The surface the binder covers is a mixed one: helices and loops that bring several large aromatic side chains together, with acidic and basic residues around them and polar loops at the edges. It belongs to alpha-ribazole phosphatase from Bacteroidota, an enzyme of vitamin B12 synthesis; the chain used here may be one domain of it. The binder is a nanobody. Everything said here about structure or binding comes from computational prediction, not from measurement. Numbering runs sequentially along each chain as shown, not by an antibody scheme.

Target sequence: MEIHLIRHTAVENPENLCYGFAEMPLRENYVEDCKALDLGEEFDLVISSPSERCCLVGDHFKFDYTTDERLREMNFGSWEMKKWSEIPEKEINPWYQDFVNVKVPDGESLLDMEVRVSEFWKELTRRKDVSKVLIVTHGGVIRLIIRQILQFPLENLFHIQIDYGRKVIIRVSEDHVFIKGMNI

Starting nanobody, the first reference: QVQLQESGGGLVQAGGSLKLSCTASGLTDDIVSLGWFRQIARKKREFVASIRLKSGETNYLDSVKGRFIISRDDAKNTLYLQMNSLKPEDTAVYYCAARRDLESWEYILGPFYWGQGTQVTVSS

In the starting design, CDR3 supplies most of the contact. The binder's Trp105 sits among target residues Glu73, Met74, Phe76, Trp84, Trp95, Leu110, Met113 and Phe158, with Ile108 and Leu109 beside it on the aromatic surface. The binder's Glu106 faces target Arg7 and Arg143, while its Arg52 (CDR2) and Arg99 (CDR3) both pair with target Glu89. Each candidate below changes the reference of the moment, and replaces it only if it is predicted to be better.

The first candidate combines Arg52 to Leu, Glu106 to Lys and Leu109 to Arg. In the reference, Arg52 forms a salt bridge with Glu89 and hydrogen-bonds to the backbone of Ser85 and Ile87; Glu106 forms salt bridges with Arg7 and Arg143; Leu109 rests against Phe99, Phe158 and His159. Together the substitutions are predicted to be severely damaging, and the reference stays. The model settles on no reliable pose, so new contacts cannot be read. A likely factor is charge: Lys106 would bring a positive group towards two target arginines. The three effects cannot be separated.

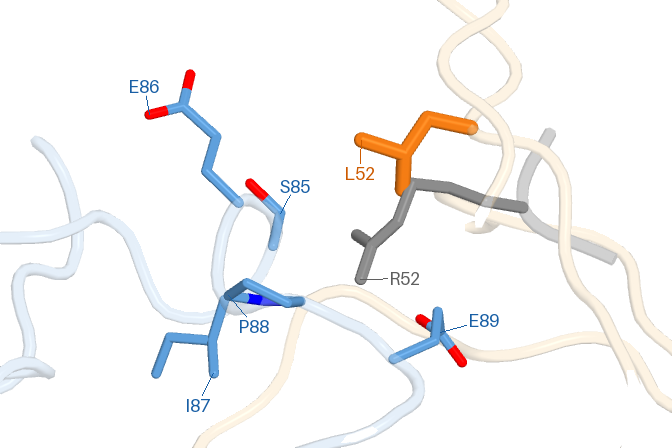
Arg52 to Leu, with the old side chain in gray, the new one in orange and target residues Ser85, Glu86, Ile87, Pro88 and Glu89 in blue. In every panel, a dashed line is a polar contact in that particular model; only those that persist from model to model count as bonds in the text.

The next candidate carries Ser50 to Arg in CDR2, with Arg99 to Asn and Glu106 to Ser in CDR3. Ser50 hydrogen-bonds to target Glu89 and Asn93, Arg99 pairs with Glu89 and also contacts Tyr96, and Glu106 pairs with Arg7 and Arg143. The set is predicted to destabilize the complex strongly, so the reference is unchanged. Again the binding mode is too uncertain to describe. Asn and Ser carry no charge, so salt bridges at two positions are given up at once, which probably hurts, but no single substitution can be blamed.

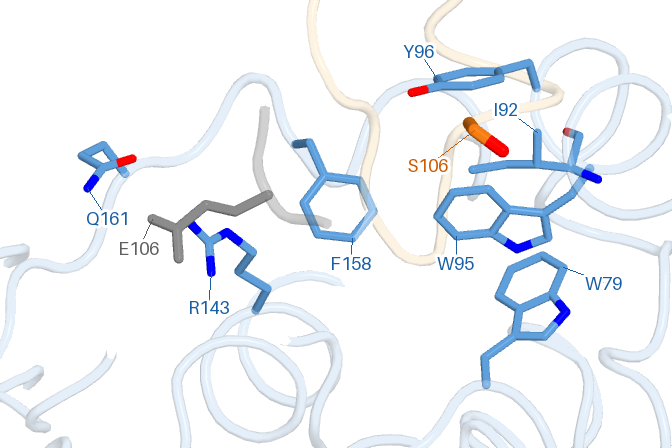
Glu106 to Ser, laid onto the earlier design's pose, near target residues Trp79, Ile92, Trp95, Tyr96, Arg143, Phe158 and Gln161.

Val32 to Met and Arg99 to Gly come together in the following candidate. Val32, in CDR1, lies against target Ser85; Arg99 reaches Glu89 and Tyr96. The pair is predicted to impair binding severely, and the reference stands. No trustworthy placement emerges from the model. Glycine has no side chain with which to meet the charge of Glu89, a plausible cause, although the contribution of Met32 remains unknown.

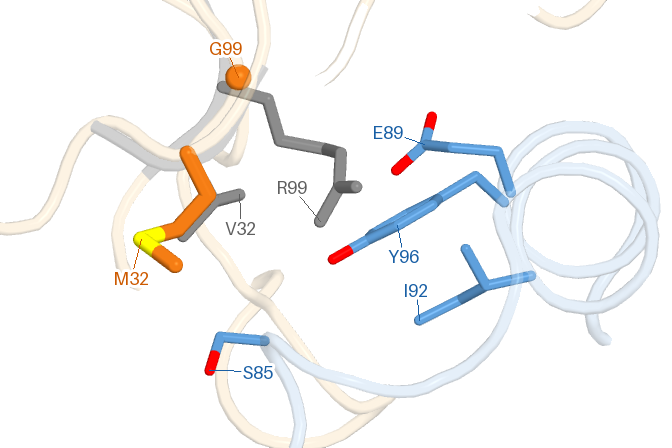
Val32 to Met and Arg99 to Gly, laid onto the earlier design's pose, near target residues Ser85, Glu89, Ile92 and Tyr96.

Another candidate has Glu57 to His, Trp105 to Tyr and Ile108 to Phe. Glu57, in CDR2, hydrogen-bonds to the backbone of target Glu89; Trp105 fills the aromatic pocket described above; Ile108 touches Trp95, Tyr96, Phe99 and Phe158. This combination is predicted to be strongly damaging and is not carried forward. The interface cannot be modelled with confidence. Tyrosine is smaller than tryptophan and may leave the pocket underfilled, but the other two substitutions could matter as much.

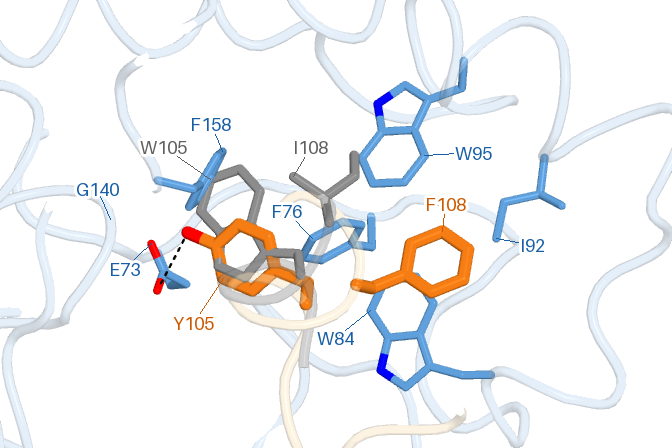
Trp105 to Tyr and Ile108 to Phe, near target residues Glu73, Phe76, Trp84, Ile92, Trp95, Gly140 and Phe158.

Asp101 to Thr is tested alone. Asp101, in CDR3, hydrogen-bonds to the backbone of target Ser85 and lies against that residue. The substitution is predicted to be advantageous, and the Thr101 design becomes the reference. Thr101 keeps both interactions with Ser85, so the listed contacts do not explain the gain.

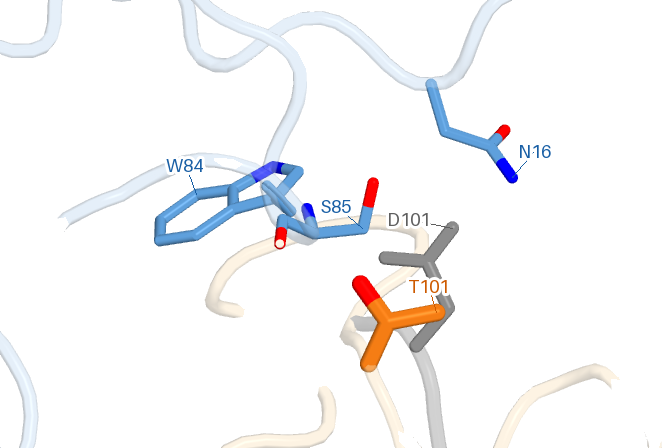
Asp101 to Thr, near target residues Asn16, Trp84 and Ser85.

The new reference then receives Glu103 to Pro, Pro111 to Ala and Phe112 to Ile, all in CDR3. Glu103 touches target Asn16, while Pro111 and Phe112 both rest against Tyr96. The trio is predicted to improve binding and is carried forward. Pro103 only grazes Asn16 and Trp84, whereas Ala111 and Ile112 keep their contact with Tyr96. Unchanged residues make new contacts: Phe37 with Asn93, Lys44 in a salt bridge with Asp98, and the backbone of Arg100 in a hydrogen bond to Tyr96. Trp105 loses Met113. The smaller side chains at 111 and 112 may let the loop settle differently, but the credit cannot be divided.

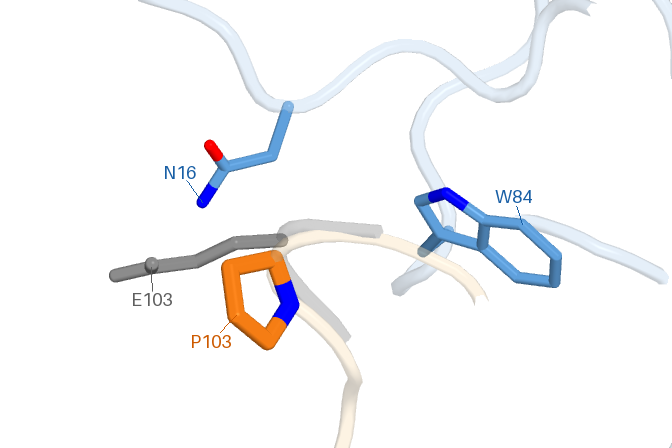
Glu103 to Pro, near target residues Asn16 and Trp84.

Arg52 to His, Leu102 to Phe and Glu106 to Ala are introduced together. Arg52 and Glu106 still make their salt bridges, to Glu89 and to Arg7 and Arg143; Leu102, in CDR3, lies against Trp84, Trp95 and Tyr96. The set is predicted to be tolerated, with essentially no change, so the reference stays. His52 retains a hydrogen bond to the backbone of Ser85 and contact with Glu89, Phe102 keeps only Trp84, and Ala106 just skims Arg143 and Phe158. Elsewhere, Phe47 gains Gln97, Ser50 gains a hydrogen bond to Asn93 and Glu57 gains Pro88, while Phe37 loses Asn93, Lys44 its salt bridge to Asp98 and Arg99 its hydrogen bond to Tyr96. These gains may offset the losses.

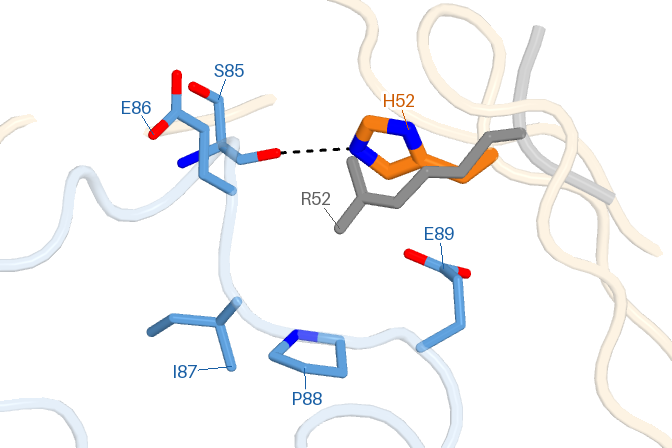
Arg52 to His, near target residues Ser85, Glu86, Ile87, Pro88 and Glu89.

A single substitution follows, Ala111 to Pro, at the CDR3 residue that touches target Tyr96. It is predicted to destabilize the complex severely, and Ala111 remains in the reference. Pro111 holds no lasting contact with the target; Ile112 also loses Tyr96, Phe37 loses Asn93 and Lys44 loses Asp98. Proline's rigidity may not suit the loop here. The starting design has proline at this position, but next to Phe112 rather than Ile112, so the neighbourhood may matter.

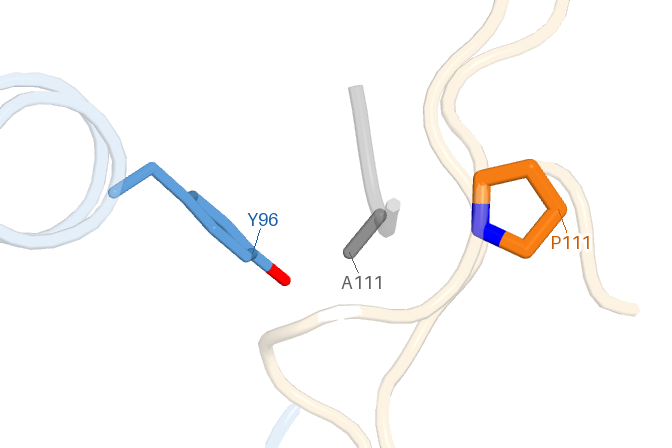
Ala111 to Pro, near target residue Tyr96.

Ser104 to Arg changes a CDR3 residue that makes only slight contact with target Trp84. Binding is predicted to be much the same, so the substitution is tolerated but not adopted. Arg104 comes close to Arg7, a like charge that is probably unhelpful. The backbone of Arg45 gains a hydrogen bond to Gln97, while Phe37 loses Asn93 and Trp114 loses Gln97.

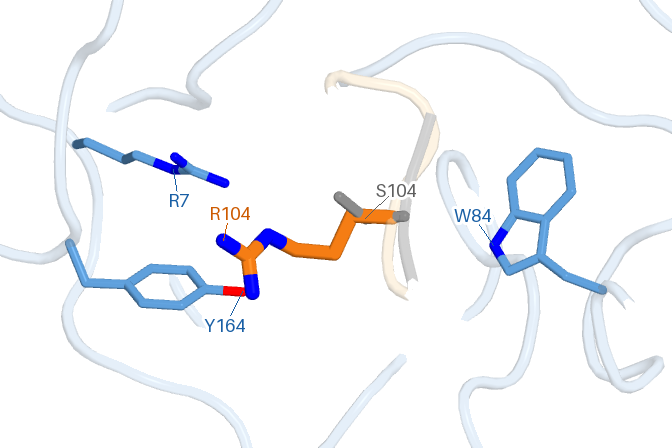
Ser104 to Arg, near target residues Arg7, Trp84 and Tyr164.

The next candidate pairs Pro103 to Glu with Ala111 to Pro, restoring the starting residues at both positions while keeping Ile112. Pro103 grazes Asn16 and Trp84; Ala111 rests against Tyr96. The pair is predicted to be severely damaging, and the reference is kept. Glu103 regains its contact with Asn16, but Pro111 hardly meets Tyr96, and Ser33, Phe37 and Lys44 lose their contacts with Glu89, Asn93 and Asp98. Since Ala111 to Pro alone has a similarly severe effect, it could account for this result; the effect of Glu103 remains open.

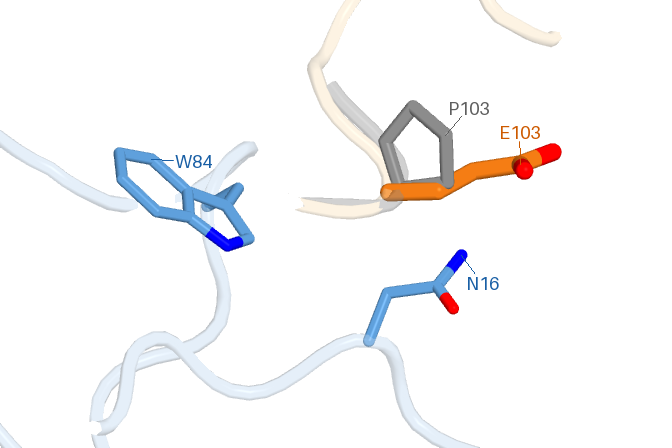
Pro103 to Glu, near target residues Asn16 and Trp84.

Ile108 to Val trims a CDR3 side chain that touches Trp95, Tyr96, Phe99 and Phe158. It is predicted to impair binding, and Ile108 stays. Val108 still reaches the same four residues, though Leu102 loses Trp95. Valine is slightly smaller, so it probably fills this hydrophobic site less well.

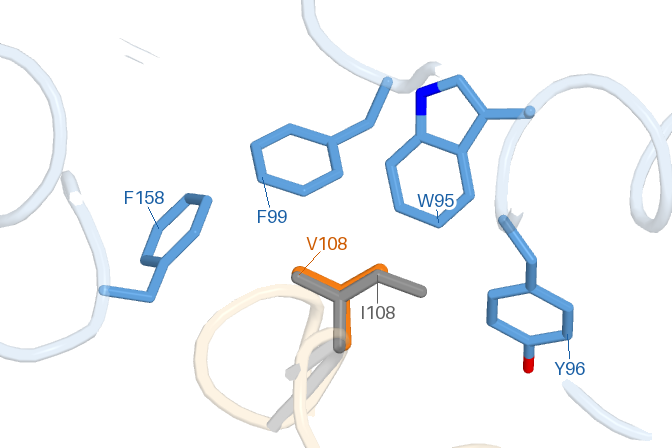
Ile108 to Val, near target residues Trp95, Tyr96, Phe99 and Phe158.

Ser50 to Thr is combined with Leu102 to Pro. Ser50 hydrogen-bonds to Glu89, and Leu102 covers Trp84, Trp95 and Tyr96. Together they are predicted to be damaging, leaving the reference as it is. Thr50 makes only marginal contact with Glu89 and Asn93. Pro102 gives up the aromatic residues for a backbone hydrogen bond to Asn16, and Arg99, Arg100 and Thr101 lose hydrogen bonds to Tyr96 or Ser85. Losing leucine's hydrophobic contact is a likely cost, but Thr50 may share the blame.

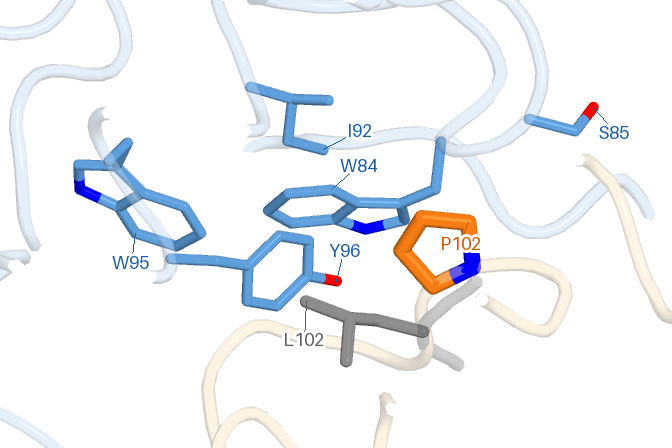
Leu102 to Pro, near target residues Trp84, Ser85, Ile92, Trp95 and Tyr96.

Arg100 to Asn and Leu102 to Ile form another pair in CDR3. Arg100 offers a backbone hydrogen bond to Tyr96, and Leu102 has the aromatic contacts just described. The pair is predicted to destabilize the complex strongly, and neither substitution is kept. Asn100 merely brushes Tyr96, Ile102 retains only Trp84, and Arg99 and Thr101 lose their hydrogen bonds to Tyr96 and the Ser85 backbone. Contact with Tyr96 is weakened, which may contribute, but the two effects are not separated.

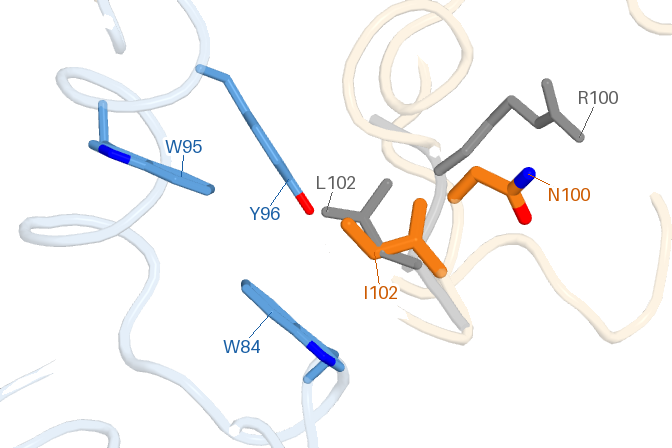
Arg100 to Asn and Leu102 to Ile, near target residues Trp84, Trp95 and Tyr96.

Thr101 to Asp now accompanies Leu102 to Ile. Thr101 hydrogen-bonds to the backbone of Ser85 and rests against it; Leu102 contacts Trp84, Trp95 and Tyr96. This pair is predicted to be advantageous and becomes the reference. Asp101 stays against Ser85 but now hydrogen-bonds to Asn16, and Ile102 meets Trp84 and Tyr96. Lys44 gains contact with Asp98 and Trp105 with Met113, while Arg99 and the backbone of Arg100 lose hydrogen bonds to Tyr96. With contacts both gained and lost, the improvement has no simple explanation. It does show that Ile102 can belong to a favorable combination.

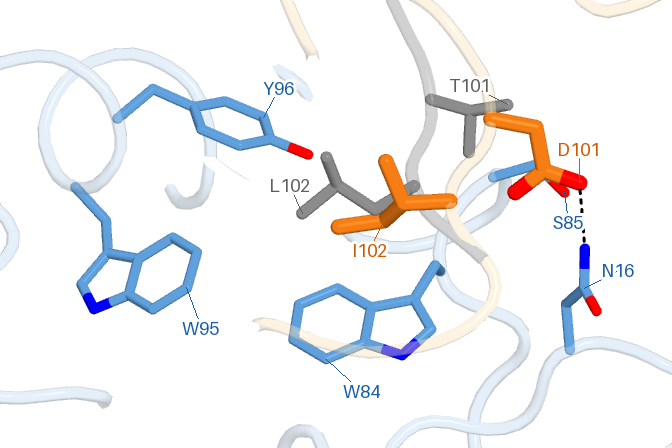
Thr101 to Asp and Leu102 to Ile, near target residues Asn16, Trp84, Ser85, Trp95 and Tyr96.

Val32 to Tyr enlarges the CDR1 residue that lies against Ser85. The substitution is predicted to impair binding, so Val32 remains. Tyr32 still touches Ser85, and Arg99 gains a hydrogen bond to Asn93, but Phe37 loses Gln97, Lys44 loses Asp98 and Arg52 loses its hydrogen bond to the Ile87 backbone. The larger ring may crowd this site.

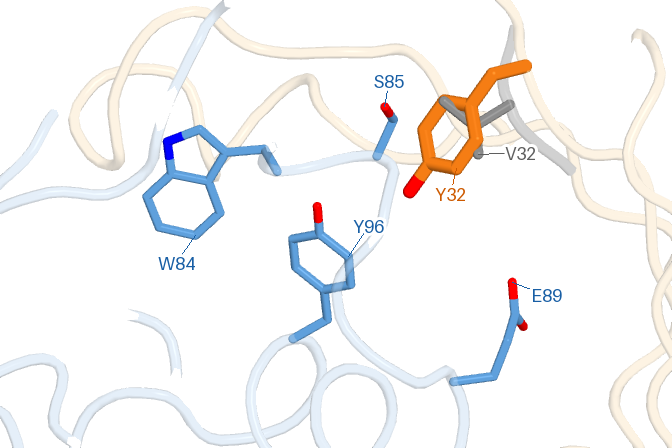
Val32 to Tyr, near target residues Trp84, Ser85, Glu89 and Tyr96.

Asn59 to Met alters a CDR2 residue that rests against Glu89. It is predicted to be damaging, and the reference keeps Asn59. Met59 touches both Glu89 and Lys90, yet Ser50 loses its hydrogen bond to Glu89 and Arg52 its packing there. A nonpolar side chain is probably a poor match for these charged neighbours.

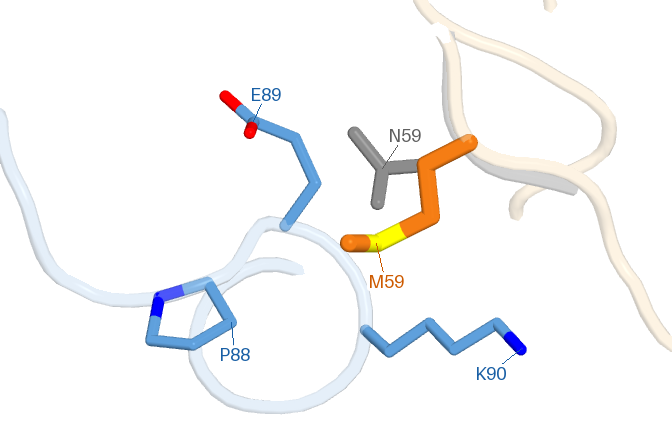
Asn59 to Met, near target residues Pro88, Glu89 and Lys90.

The best design overall is therefore the one carrying Ile102, Pro103, Ala111 and Ile112. Position 101 is back to its original Asp. This design is predicted to bind far better than the starting one.

Best design: QVQLQESGGGLVQAGGSLKLSCTASGLTDDIVSLGWFRQIARKKREFVASIRLKSGETNYLDSVKGRFIISRDDAKNTLYLQMNSLKPEDTAVYYCAARRDIPSWEYILGAIYWGQGTQVTVSS

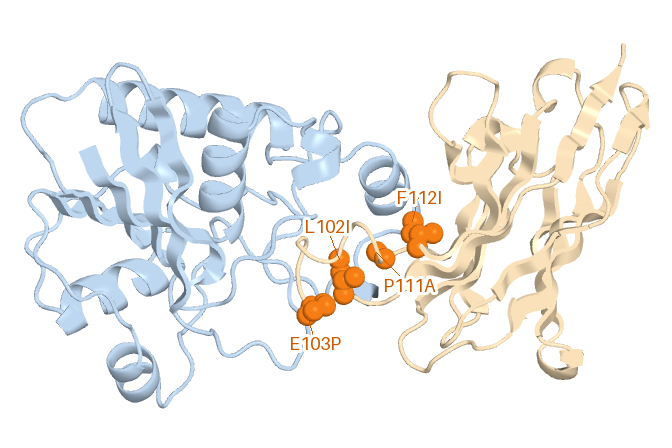
The whole final complex, with the target in pale blue, the binder in pale orange and the side chains that differ from the start as orange spheres.

The predictions favor a binder that fills the target's aromatic surface from CDR3 and meets its charges from the sides. Trp105 is the broadest contact and is best kept, though its only replacement, Tyr, was tried in company. Position 108 wants Ile: Val alone is worse, and Phe appears only in a damaging set. Leu109 suits its hydrophobic surroundings, with Arg there seen only in a damaging set. Position 102 favors a hydrophobic side chain, with Ile in the best design; Pro is doubtful. Ala111 with Ile112 suits Tyr96, and Pro111 beside Ile112 is the clearest thing to avoid.

For the charges, Arg99 and Arg52 suit Glu89. Both replacements of Arg99, Asn and Gly, came in severely damaging sets; at 52, His is tolerated in combination, while Leu appears in a damaging one. Glu106 matches Arg7 and Arg143, but a tolerated set containing Ala106 leaves open how essential it is. Lys there is best avoided on grounds of charge.

At the edges, the predictions favor a compact Val32, a polar Asn59 and a small Ser50, though Ser50 was never tested alone. Position 101 accepts Asp or Thr, depending on its neighbours, and position 104 tolerates change without gaining from it.